Editing an antibody against a SleB domain protein

The target is the cell wall hydrolase SleB domain-containing protein.

Target sequence: MGQDRDVDVLARTLWGEARGEGAAGMVAVGWTIRNRAAKPSWWGRDIVSVCQAPYQFSCWNKSDPNYPYLSGAKQIPAGEYLRAREASLAVISGSQPDPTGGATHYYATTMAKPPAWAAQAKRTATIGRHVFFRDVP

Starting antibody Fv, with each chain numbered sequentially: VH: QVQLQQSGPGLVKPSQTLSLTCTVAGGSISSRDYYWSWIRQPAGKGLEWIGRIYYDGKTYYNPSLKSRVTISVDTSKNQFSLRLSSVTAEDTAVYYCARDGGGPGDGPFYSDVWGKGTTVTVSS VL: AIRMTQSPSSLSASVGDRVTITCQASQDINMALNWYQQKPGKAPKLLIYVADKLHTGVPSRFSGSGFGTDFTFTISSLQPEDIATYYCQQIYGHSSTFGQGTKLEIK

Modelled complex:
């Protein structure tokens, strides 16, 4: 029961955040969410709370064009949902191991200037268009 | 070292608009790492958060003040400003500007640099 | 809006005492809580952010803890310069809220 909601909320978050990054990108983002849930902080203490932490994933903002798909007011296209759900299941079960090296943060490689927190953290992976970091202070 | 320099009148008549400006010195207001906020404190009372702005103009306001508050940014002058309309004696307070760390992608926000405050009295 | 209830509202203690101040949030705010010190006539100063992280330059006698709704601020050995009012601040959502403050005096 709780695992079904975890799988669904994570799948919708991955669809909103990383559907353009393919399966590998969605698994990578999903693992950062799982790593956050395992190390509770301002971002929350479980999959659902980390996904829905205020303003962390813009797709959960009511003004975001994707929010109706996350809330269920509109249907995510079935094929896209199934691919996101497969990534979600792989992350939650651990059937695909963590490709991010324990990361809790990432930023897009297209950013003109890295976020200030990146200078004090350990870069652990580059996957798709994202650079992943752990040990952010 | 970033410093926040406040300016604006200390006396405002009832029903008028309170207008304050905060200038960022020793740094750039156009930073993706920071938000810029206003906080007030009536004499002998606690702190009340008014709102914050990002350099792109995105704002967030205290719901109890939202109908009367406008925060704006002027990146060319390295400044952000507070306007509070239709003031009453209840708006008499010390007004502070602050820099909020945390930024997008690494919340939450914390005010790590503060202006010295501007005492604003609403009186006829 | 998330309400922050701070206890006690005032407190008197001796130099060297362990001082504890608490904040309670009206809902779960994870660790999204800051602590500020305000000395008379001065702007507030950040001491602790994200419940337990010490801001740069803040003495190690200051600490914080908590998760969810109940948060604690501690001064391990009170010093004379710690006379101030202390405020917690929730920063969970877009709208922030301060506690009402705790005035700390030295006996």
């Amino acid at each position: 029961m709780g695992q079904d909601r975890d799988v669904d909320v994570l799948a919708r978050t991955l669809w909103g955040e990383a559907r353009g990054e393919g399966a590998a990108g969605m698994v990578a983002v999903g693992w950062t969410i799982r790593n956050r849930a395992a190390k509770p902080s301002w971002w929350g203490r479980d999959i659902v709370s980390v996904c829905q932490a205020p303003y962390q994933f813009s797709c959960w903002n009511k003004s975001d064009p994707n929010y109706p798909y996350l809330s269920g007011a509109k249907q995510i296209p079935a094929g896209e949902y199934l691919r996101a759900r497969e990534a979600s299941l792989a992350v939650i079960s651990g059937s695909q191991p963590d490709p991010t090296g324990g990361a809790t943060h990432y930023y897009a490689t297209t950013m003109a200037k890295p976020p200030a927190w990146a200078a004090q953290a350990k870069r652990t992976a580059t996957i798709g268009r994202h650079v992943f970091f752990r040990d952010v202070p | 070292q970033v410093q926040l320099q406040q300016s604006g009148p200390g006396l405002v008549k009832p029903s008028q608009t309170l207008s304050l400006t905060c200038t960022v010195a020793g740094g750039s207001i156009s930073s993706r790492d920071y938000y810029w906020s206003w906080i007030r404190q009536p004499a002998g009372k606690g702190l009340e958060w008014i709102g914050r702005i990002y350099y792109d103009g995105k704002t967030y306001y205290n719901p109890s003040l939202k109908s009367r508050v406008t925060i704006s940014v002027d990146t060319s002058k390295n400044q952000f400003s507070l306007r509070l309309s239709s003031v009453t004696a209840e708006d008499t307070a010390v007004y502070y500007c602050a820099r909020d760390g945390g930024g997008p992608g690494d919340g939450p926000f914390y005010s790590d640099v503060w202006g010295k405050g501007t005492t604003v009295t609403v009186s006829s | 809006a998330i309400r922050m209830t701070q206890s006690p509202s005032s407190l008197s203690a001796s130099v060297g005492d362990r001082v504890t101040i608490t904040c309670q949030a009206s809902q779960d705010i994870n660790m999204a809580l800051n602590w500020y010190q305000q000395k008379p006539g001065k702007a507030p100063k950040l001491l602790i952010y994200v419940a337990d992280k010490l801001h740069t330059g803040v003495p190690s006698r200051f600490s914080g803890s908590g998760f969810g709704t109940d948060f604690t601020f501690t001064i391990s050995s009170l010093q004379p310069e710690d006379i101030a009012t202390y405020y917690c601040q929730q920063i969970y959502g877009h709208s922030s809220t301060f506690g009402q403050g705790t005035k700390l005096e030295i006996k």

Nothing here rests on a binding measurement, as every structure and outcome is a computed prediction.

Problem 1. Heavy-chain Asp106 hydrogen-bonds to target His105 and rests against Trp117, while light-chain Tyr92 lies on target Pro54. What comes of heavy-chain D106T + light-chain Y92W? Solution. Computed binding is about the same, so the starting design remains the baseline, the best so far. Thr106 only grazes target Trp42 and Trp117, and Trp92 keeps the proline contact. Heavy-chain Asp33 leaves target Ala116, but gains such as heavy-chain Pro104 meeting target Tyr55 may compensate.

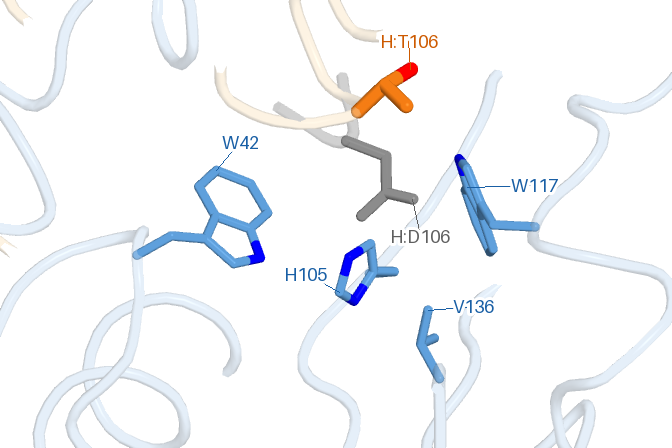
Heavy-chain D106T, with the old side chain gray, the new one orange, and target Trp42, His105, Trp117 and Val136 blue. These views use one predicted model apiece and draw its polar contacts as dashes; the discussion ignores those that don't recur across predictions.

Problem 2. Heavy-chain Arg32 touches target Met111, and heavy-chain Asp106 engages target His105 and Trp117. How does R32G + D106E fare? Solution. The pair is predicted to be harmless but is not kept. Gly32 has no stable contact, while Glu106 moves onto target Tyr55 and bonds through its backbone to Gln56. Heavy-chain Pro104 now reaches target Met111 and Pro115, perhaps standing in for the arginine.

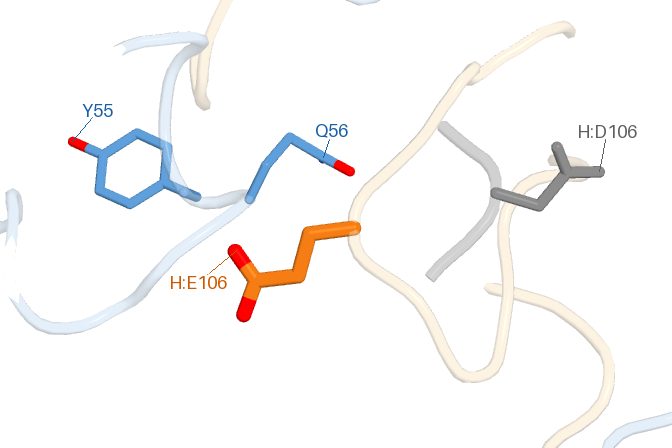
Heavy-chain D106E near target Tyr55 and Gln56, with the old binder overlaid on the new pose.

Problem 3. In CDR-H1, heavy-chain Asp33 sits against target Ala116 and hydrogen-bonds to its backbone. What does D33S do? Solution. Predicted binding holds level, and the baseline stays. Ser33 merely brushes the alanine. Heavy-chain Arg32 also leaves target Met111, and heavy-chain Asp106 loses its bond to target His105, suggesting that these contacts contribute little.

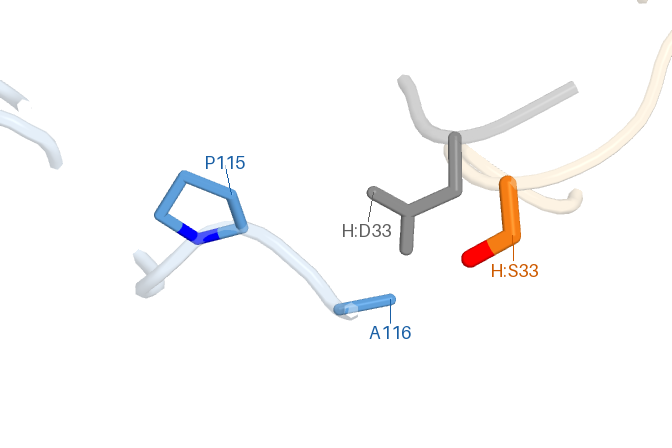
Heavy-chain D33S beside target Pro115 and Ala116.

Problem 4. Light-chain Asp28 forms a salt bridge with target Arg45. Its CDR-L1 neighbor Asn30 touches target Trp42 and Gly44 and bonds to the tryptophan's backbone. What follows from D28I + N30D? Solution. Computed binding goes down sharply, and the mutant is dropped. It cannot be placed reliably on the target, so its contacts are unknown. Losing the salt bridge or putting a negative charge near the target backbone could be responsible.

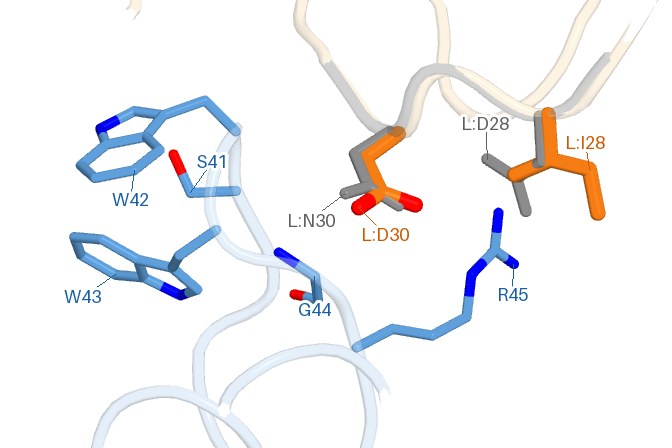
Light-chain D28I + N30D overlaid on the earlier design's pose, beside target Ser41 through Arg45.

Problem 5. Heavy-chain Asp106, in CDR-H3, bonds to target His105 and touches Trp117. What is the effect of D106M? Solution. The edit is predicted to be harmless, leaving the baseline in place. Met106 lies against target Trp117 without the hydrogen bond. As with threonine and glutamate, the implication is that aspartate is dispensable here.

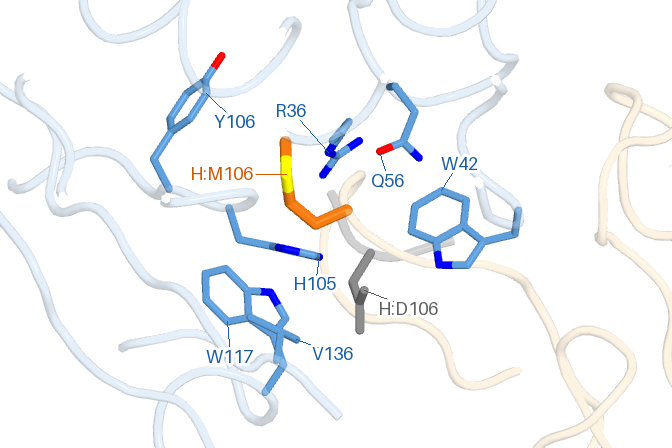
Heavy-chain D106M among target residues including Trp42, His105 and Trp117.

Problem 6. Light-chain Ala32 skims target Trp42, while light-chain His94 touches and hydrogen-bonds to target Tyr55. How does A32N + H94Y compare? Solution. This mutant is a better predicted binder and becomes the baseline. Asn32 presses against target Trp42 and bonds to its backbone, as light-chain Asn30 gives up its own bond there. Light-chain Met31 also reaches that tryptophan, and Tyr94 lies on target Tyr55 without the histidine's bond. A closer fit around the tryptophan or the larger ring at 94 may explain the gain.

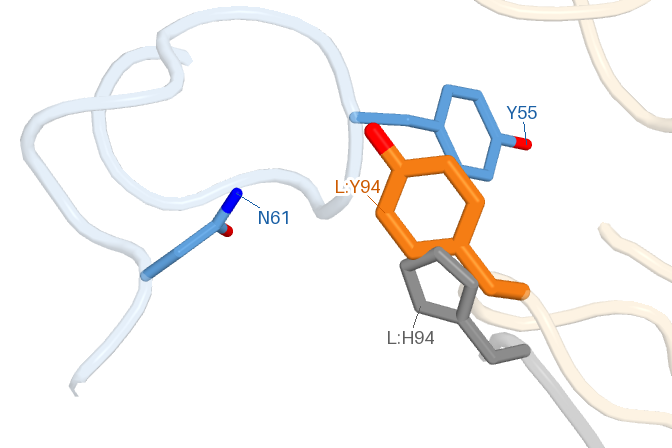
Light-chain H94Y with target Tyr55 and Asn61.

Problem 7. Heavy-chain Gly105 lightly brushes target Tyr55, Gln56, His105 and Trp117, and light-chain Gly93 grazes target Pro54 and Tyr55. What happens with heavy-chain G105F + light-chain G93P? Solution. Computed binding goes down, and neither edit is kept. Phe105 meets target Tyr55, Pro93 meets target Pro54 and Tyr55, and the backbone of heavy-chain Pro104 bonds to target Gln56. These added contacts do not explain the decline; either loop may need glycine's backbone freedom.

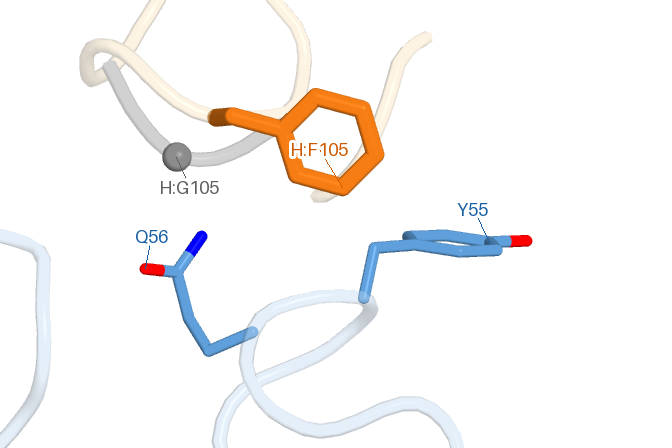
Heavy-chain G105F next to target Tyr55 and Gln56.

Problem 8. Light-chain Asn30 now touches target Trp42 and Gly44 without a hydrogen bond. What does N30M bring? Solution. Computed binding goes up, and the edit joins the baseline. Met30 keeps both contacts and extends to target Arg45. Elsewhere, heavy-chain Arg52 bonds to target Tyr55, and the heavy-chain Gly105 backbone to target His105. A longer, nonpolar side chain probably covers this surface better than an amide with no bond to the target.

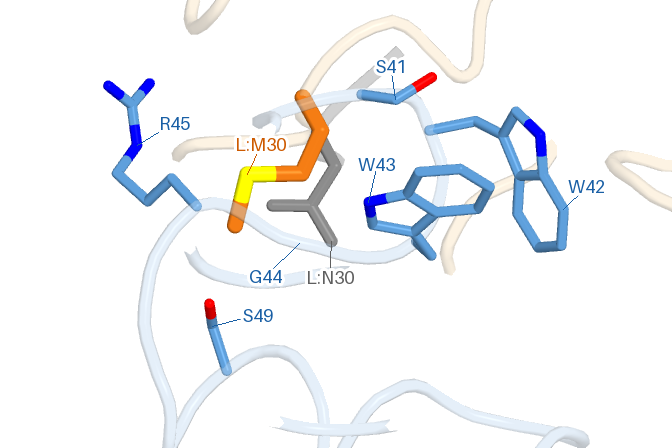
Light-chain N30M alongside target Ser41 through Arg45 and Ser49.

Problem 9. Heavy-chain Phe109 rests on target Tyr55. Light-chain Tyr94 touches target Pro54, Tyr55 and Asn61, with a backbone bond to Tyr55. Where does heavy-chain F109L + light-chain Y94E lead? Solution. The pair is predicted to be harmful and is discarded. Leu109 makes no lasting contact, while Glu94 touches and bonds to target Tyr55 alone. That tyrosine seems to prefer aromatic neighbors, though the two edits cannot be judged separately.

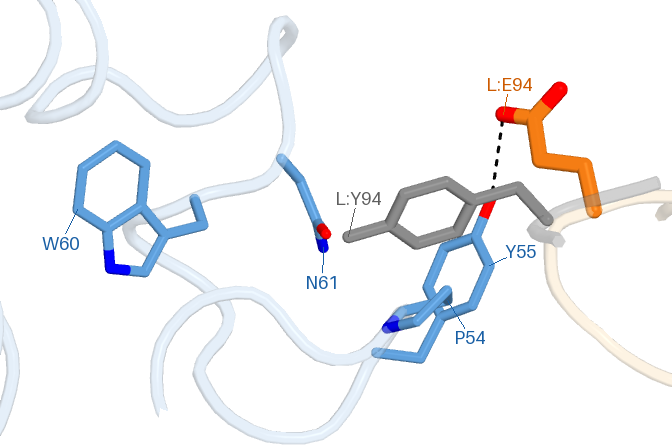
Light-chain Y94E with target Pro54, Tyr55, Trp60 and Asn61.

Problem 10. In CDR-H3, heavy-chain Pro108 and Phe109 lie against target Trp42 and Tyr55, respectively. What is the result of P108N + F109V? Solution. The mutant is a far poorer predicted binder, so the baseline stands. Asn108 scarcely reaches the tryptophan, Val109 has no steady partner, and heavy-chain Gly105 and light-chain Tyr94 lose their backbone bonds to the target. Loosening the nonpolar cover over both target rings at once is the likely cost.

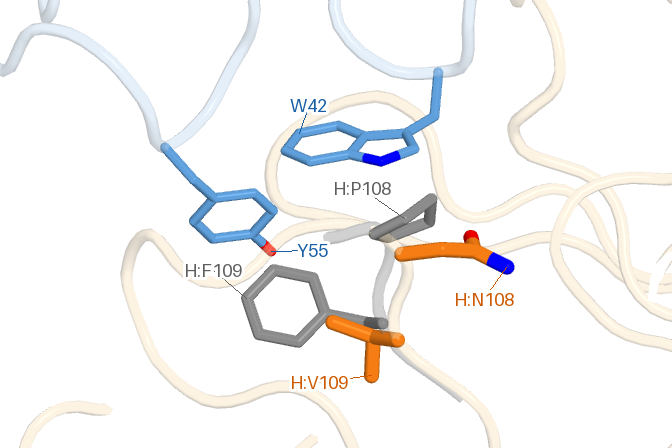
Heavy-chain P108N + F109V beside target Trp42 and Tyr55.

Problem 11. Heavy-chain Asp106 now contacts just target Trp117, while light-chain Met30 covers target Trp42, Gly44 and Arg45. How does heavy-chain D106G + light-chain M30F turn out? Solution. The pair is predicted to be helpful and is carried forward. Phe30 retains methionine's contacts and adds target Ser49, Gly106 only skims the target, and heavy-chain Tyr35 meets target Tyr55 as heavy-chain Pro104 leaves it. The broad phenyl ring plausibly fits its patch better, but a more flexible CDR-H3 may also contribute.

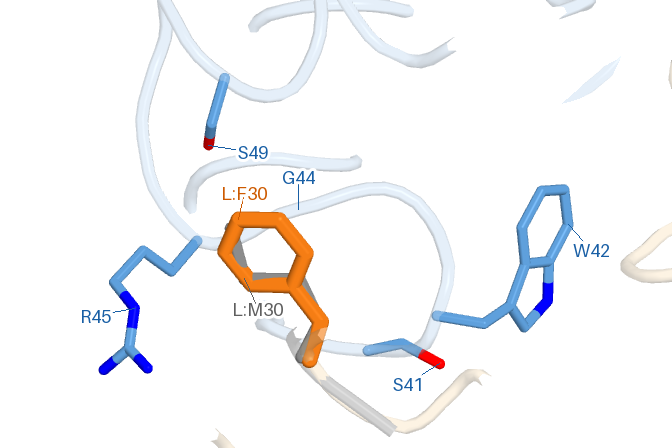
Light-chain M30F with target Ser41, Trp42, Gly44, Arg45 and Ser49.

Problem 12. The backbone of heavy-chain Gly105 bonds to target His105, and light-chain Phe30 spans target Trp42, Gly44, Arg45 and Ser49. What about heavy-chain G105W + light-chain F30S? Solution. Computed binding goes down steeply, and the mutant is set aside. Trp105 contacts target Arg36, Phe57, His105 and Tyr106 but lacks the backbone bond, while Ser30 keeps only target Trp42. Serine is probably too small for its patch, and the tryptophan's bulk may carry its own penalty.

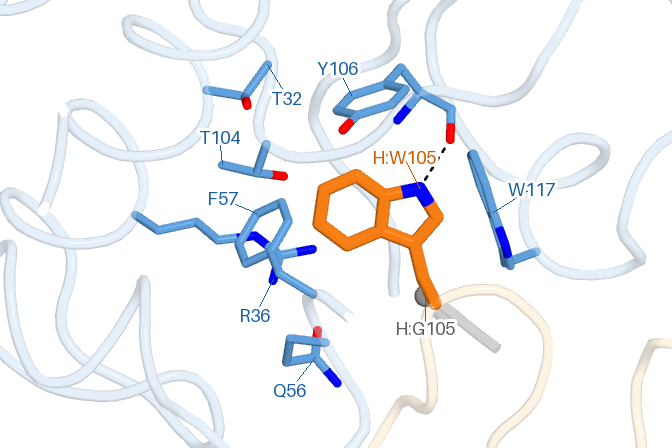
Heavy-chain G105W among target residues including Arg36, Phe57 and Tyr106.

Problem 13. Heavy-chain Tyr60, in CDR-H2, leans on target Tyr55, and heavy-chain Gly107 grazes target Trp42. What does Y60M + G107I do? Solution. The pair is predicted to be very harmful and is not adopted. Met60 still touches the tyrosine and Ile107 settles against the tryptophan, but heavy-chain Arg32 and Asp33 leave target Met111 and Ala116. Similar losses are tolerated in earlier mutants, so the cause may instead be the missing ring at 60 or strain from a branched residue at 107.

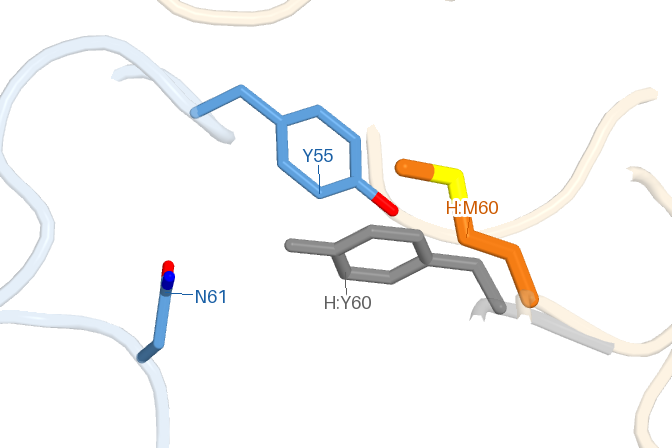
Heavy-chain Y60M near target Tyr55 and Asn61.

Problem 14. Light-chain Gly93, in CDR-L3, makes only glancing contact with target Pro54 and Tyr55. How does G93A fare? Solution. Computed binding is essentially unchanged, and the baseline keeps glycine. Ala93 brushes the same residues, so a methyl group apparently fits without adding anything useful.

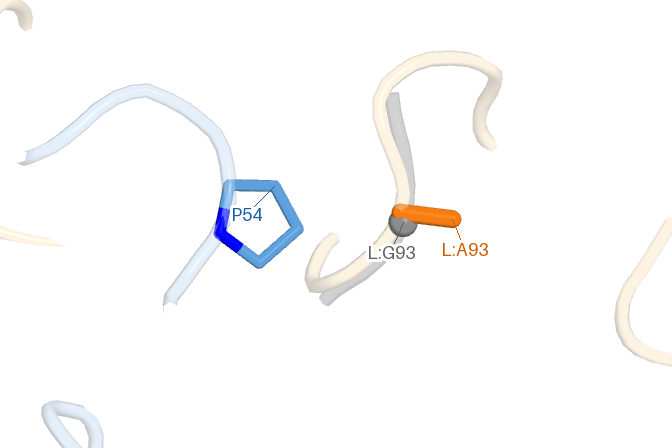
Light-chain G93A beside target Pro54.

Problem 15. With light-chain Gly93 still at the fringe of target Pro54 and Tyr55, what comes of G93K? Solution. The mutant is a poorer predicted binder and is dropped. Lys93 hardly touches those residues either, while light-chain Tyr94 trades its packing against target Asn61 for a hydrogen bond. The contacts offer no clear explanation, though alanine's tolerance points to lysine's length or charge.

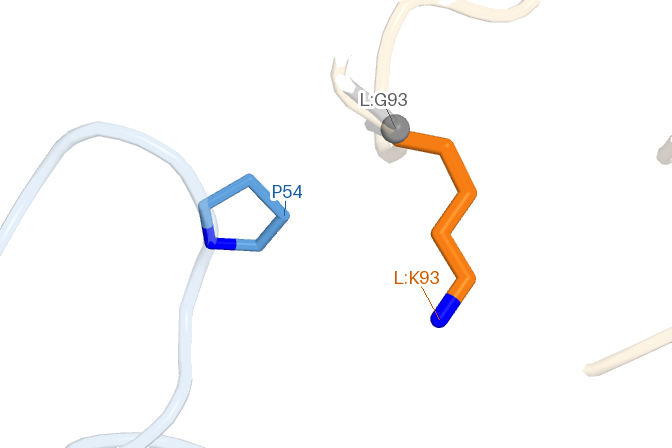
Light-chain G93K beside target Pro54.

Problem 16. Light-chain Phe30 covers target Trp42, Gly44, Arg45 and Ser49, and light-chain Tyr94 engages target Pro54, Tyr55 and Asn61. What follows from F30T + Y94I? Solution. Computed binding goes down greatly, and the baseline is retained. Thr30 bonds to the backbone of target Ser41 but keeps only Gly44 of its former partners. Ile94 loses target Asn61, and light-chain Phe67 loses target Ser41. The new hydrogen bond seemingly cannot replace the surface that the two rings cover.

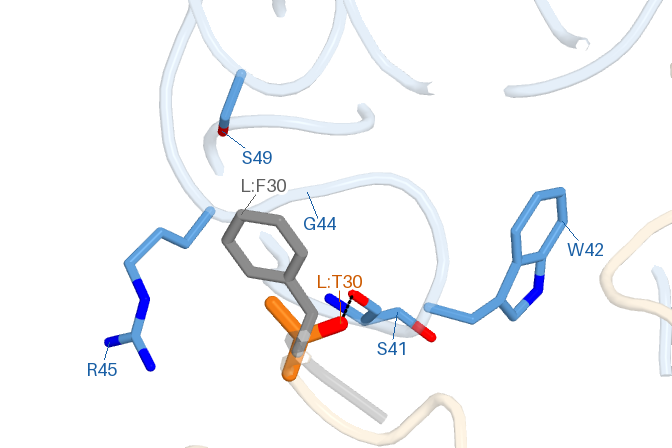
Light-chain F30T with target Ser41, Trp42, Gly44, Arg45 and Ser49.

The best design overall carries heavy-chain D106G and light-chain N30F + A32N + H94Y. It is a far better predicted binder than the start, with a confidently modelled interface.

Final sequence: VH: QVQLQQSGPGLVKPSQTLSLTCTVAGGSISSRDYYWSWIRQPAGKGLEWIGRIYYDGKTYYNPSLKSRVTISVDTSKNQFSLRLSSVTAEDTAVYYCARDGGGPGGGPFYSDVWGKGTTVTVSS VL: AIRMTQSPSSLSASVGDRVTITCQASQDIFMNLNWYQQKPGKAPKLLIYVADKLHTGVPSRFSGSGFGTDFTFTISSLQPEDIATYYCQQIYGYSSTFGQGTKLEIK

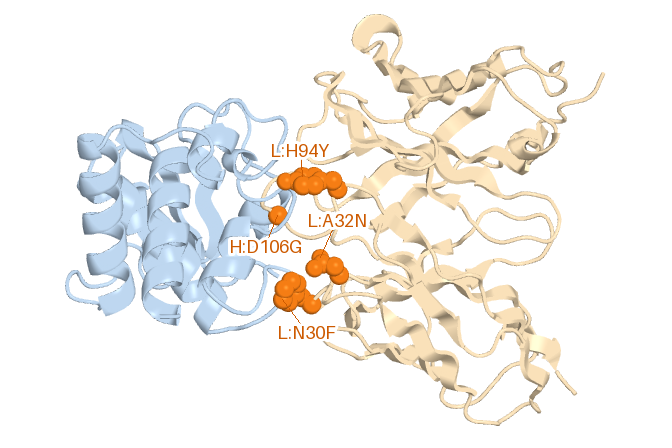
The whole final complex, with the target pale blue, the binder pale orange and side chains that differ from the start as orange spheres.

The predictions favor a binder that closely covers two target patches. The first, around target Trp42 and Arg45, suits a large nonpolar side chain at light-chain position 30, such as phenylalanine or methionine. Light-chain Asn32 supplies a hydrogen bond to the target backbone, and light-chain Asp28 a salt bridge. Heavy-chain Pro108 and light-chain Met31, Val50 and framework Phe67 complete the nonpolar cover.

At the second patch, target Pro54 and Tyr55, the predictions favor aromatic partners: light-chain Tyr92 and Tyr94 and heavy-chain Tyr35, Tyr60 and Phe109, with a hydrogen bond from heavy-chain Arg52. They also favor glycine at heavy-chain 105 and 107 and glycine or alanine at light-chain 93, whereas heavy-chain 32, 33 and 106 tolerate the replacements tried.

The changes to avoid, on these predictions, are small polar residues at light-chain 30, loss of the salt bridge, removal of the rings facing target Trp42 and Tyr55, and bulk at heavy-chain 105 or 107 or light-chain 93, even when it adds contacts. Most of these warnings come from paired edits, so each position's share remains uncertain.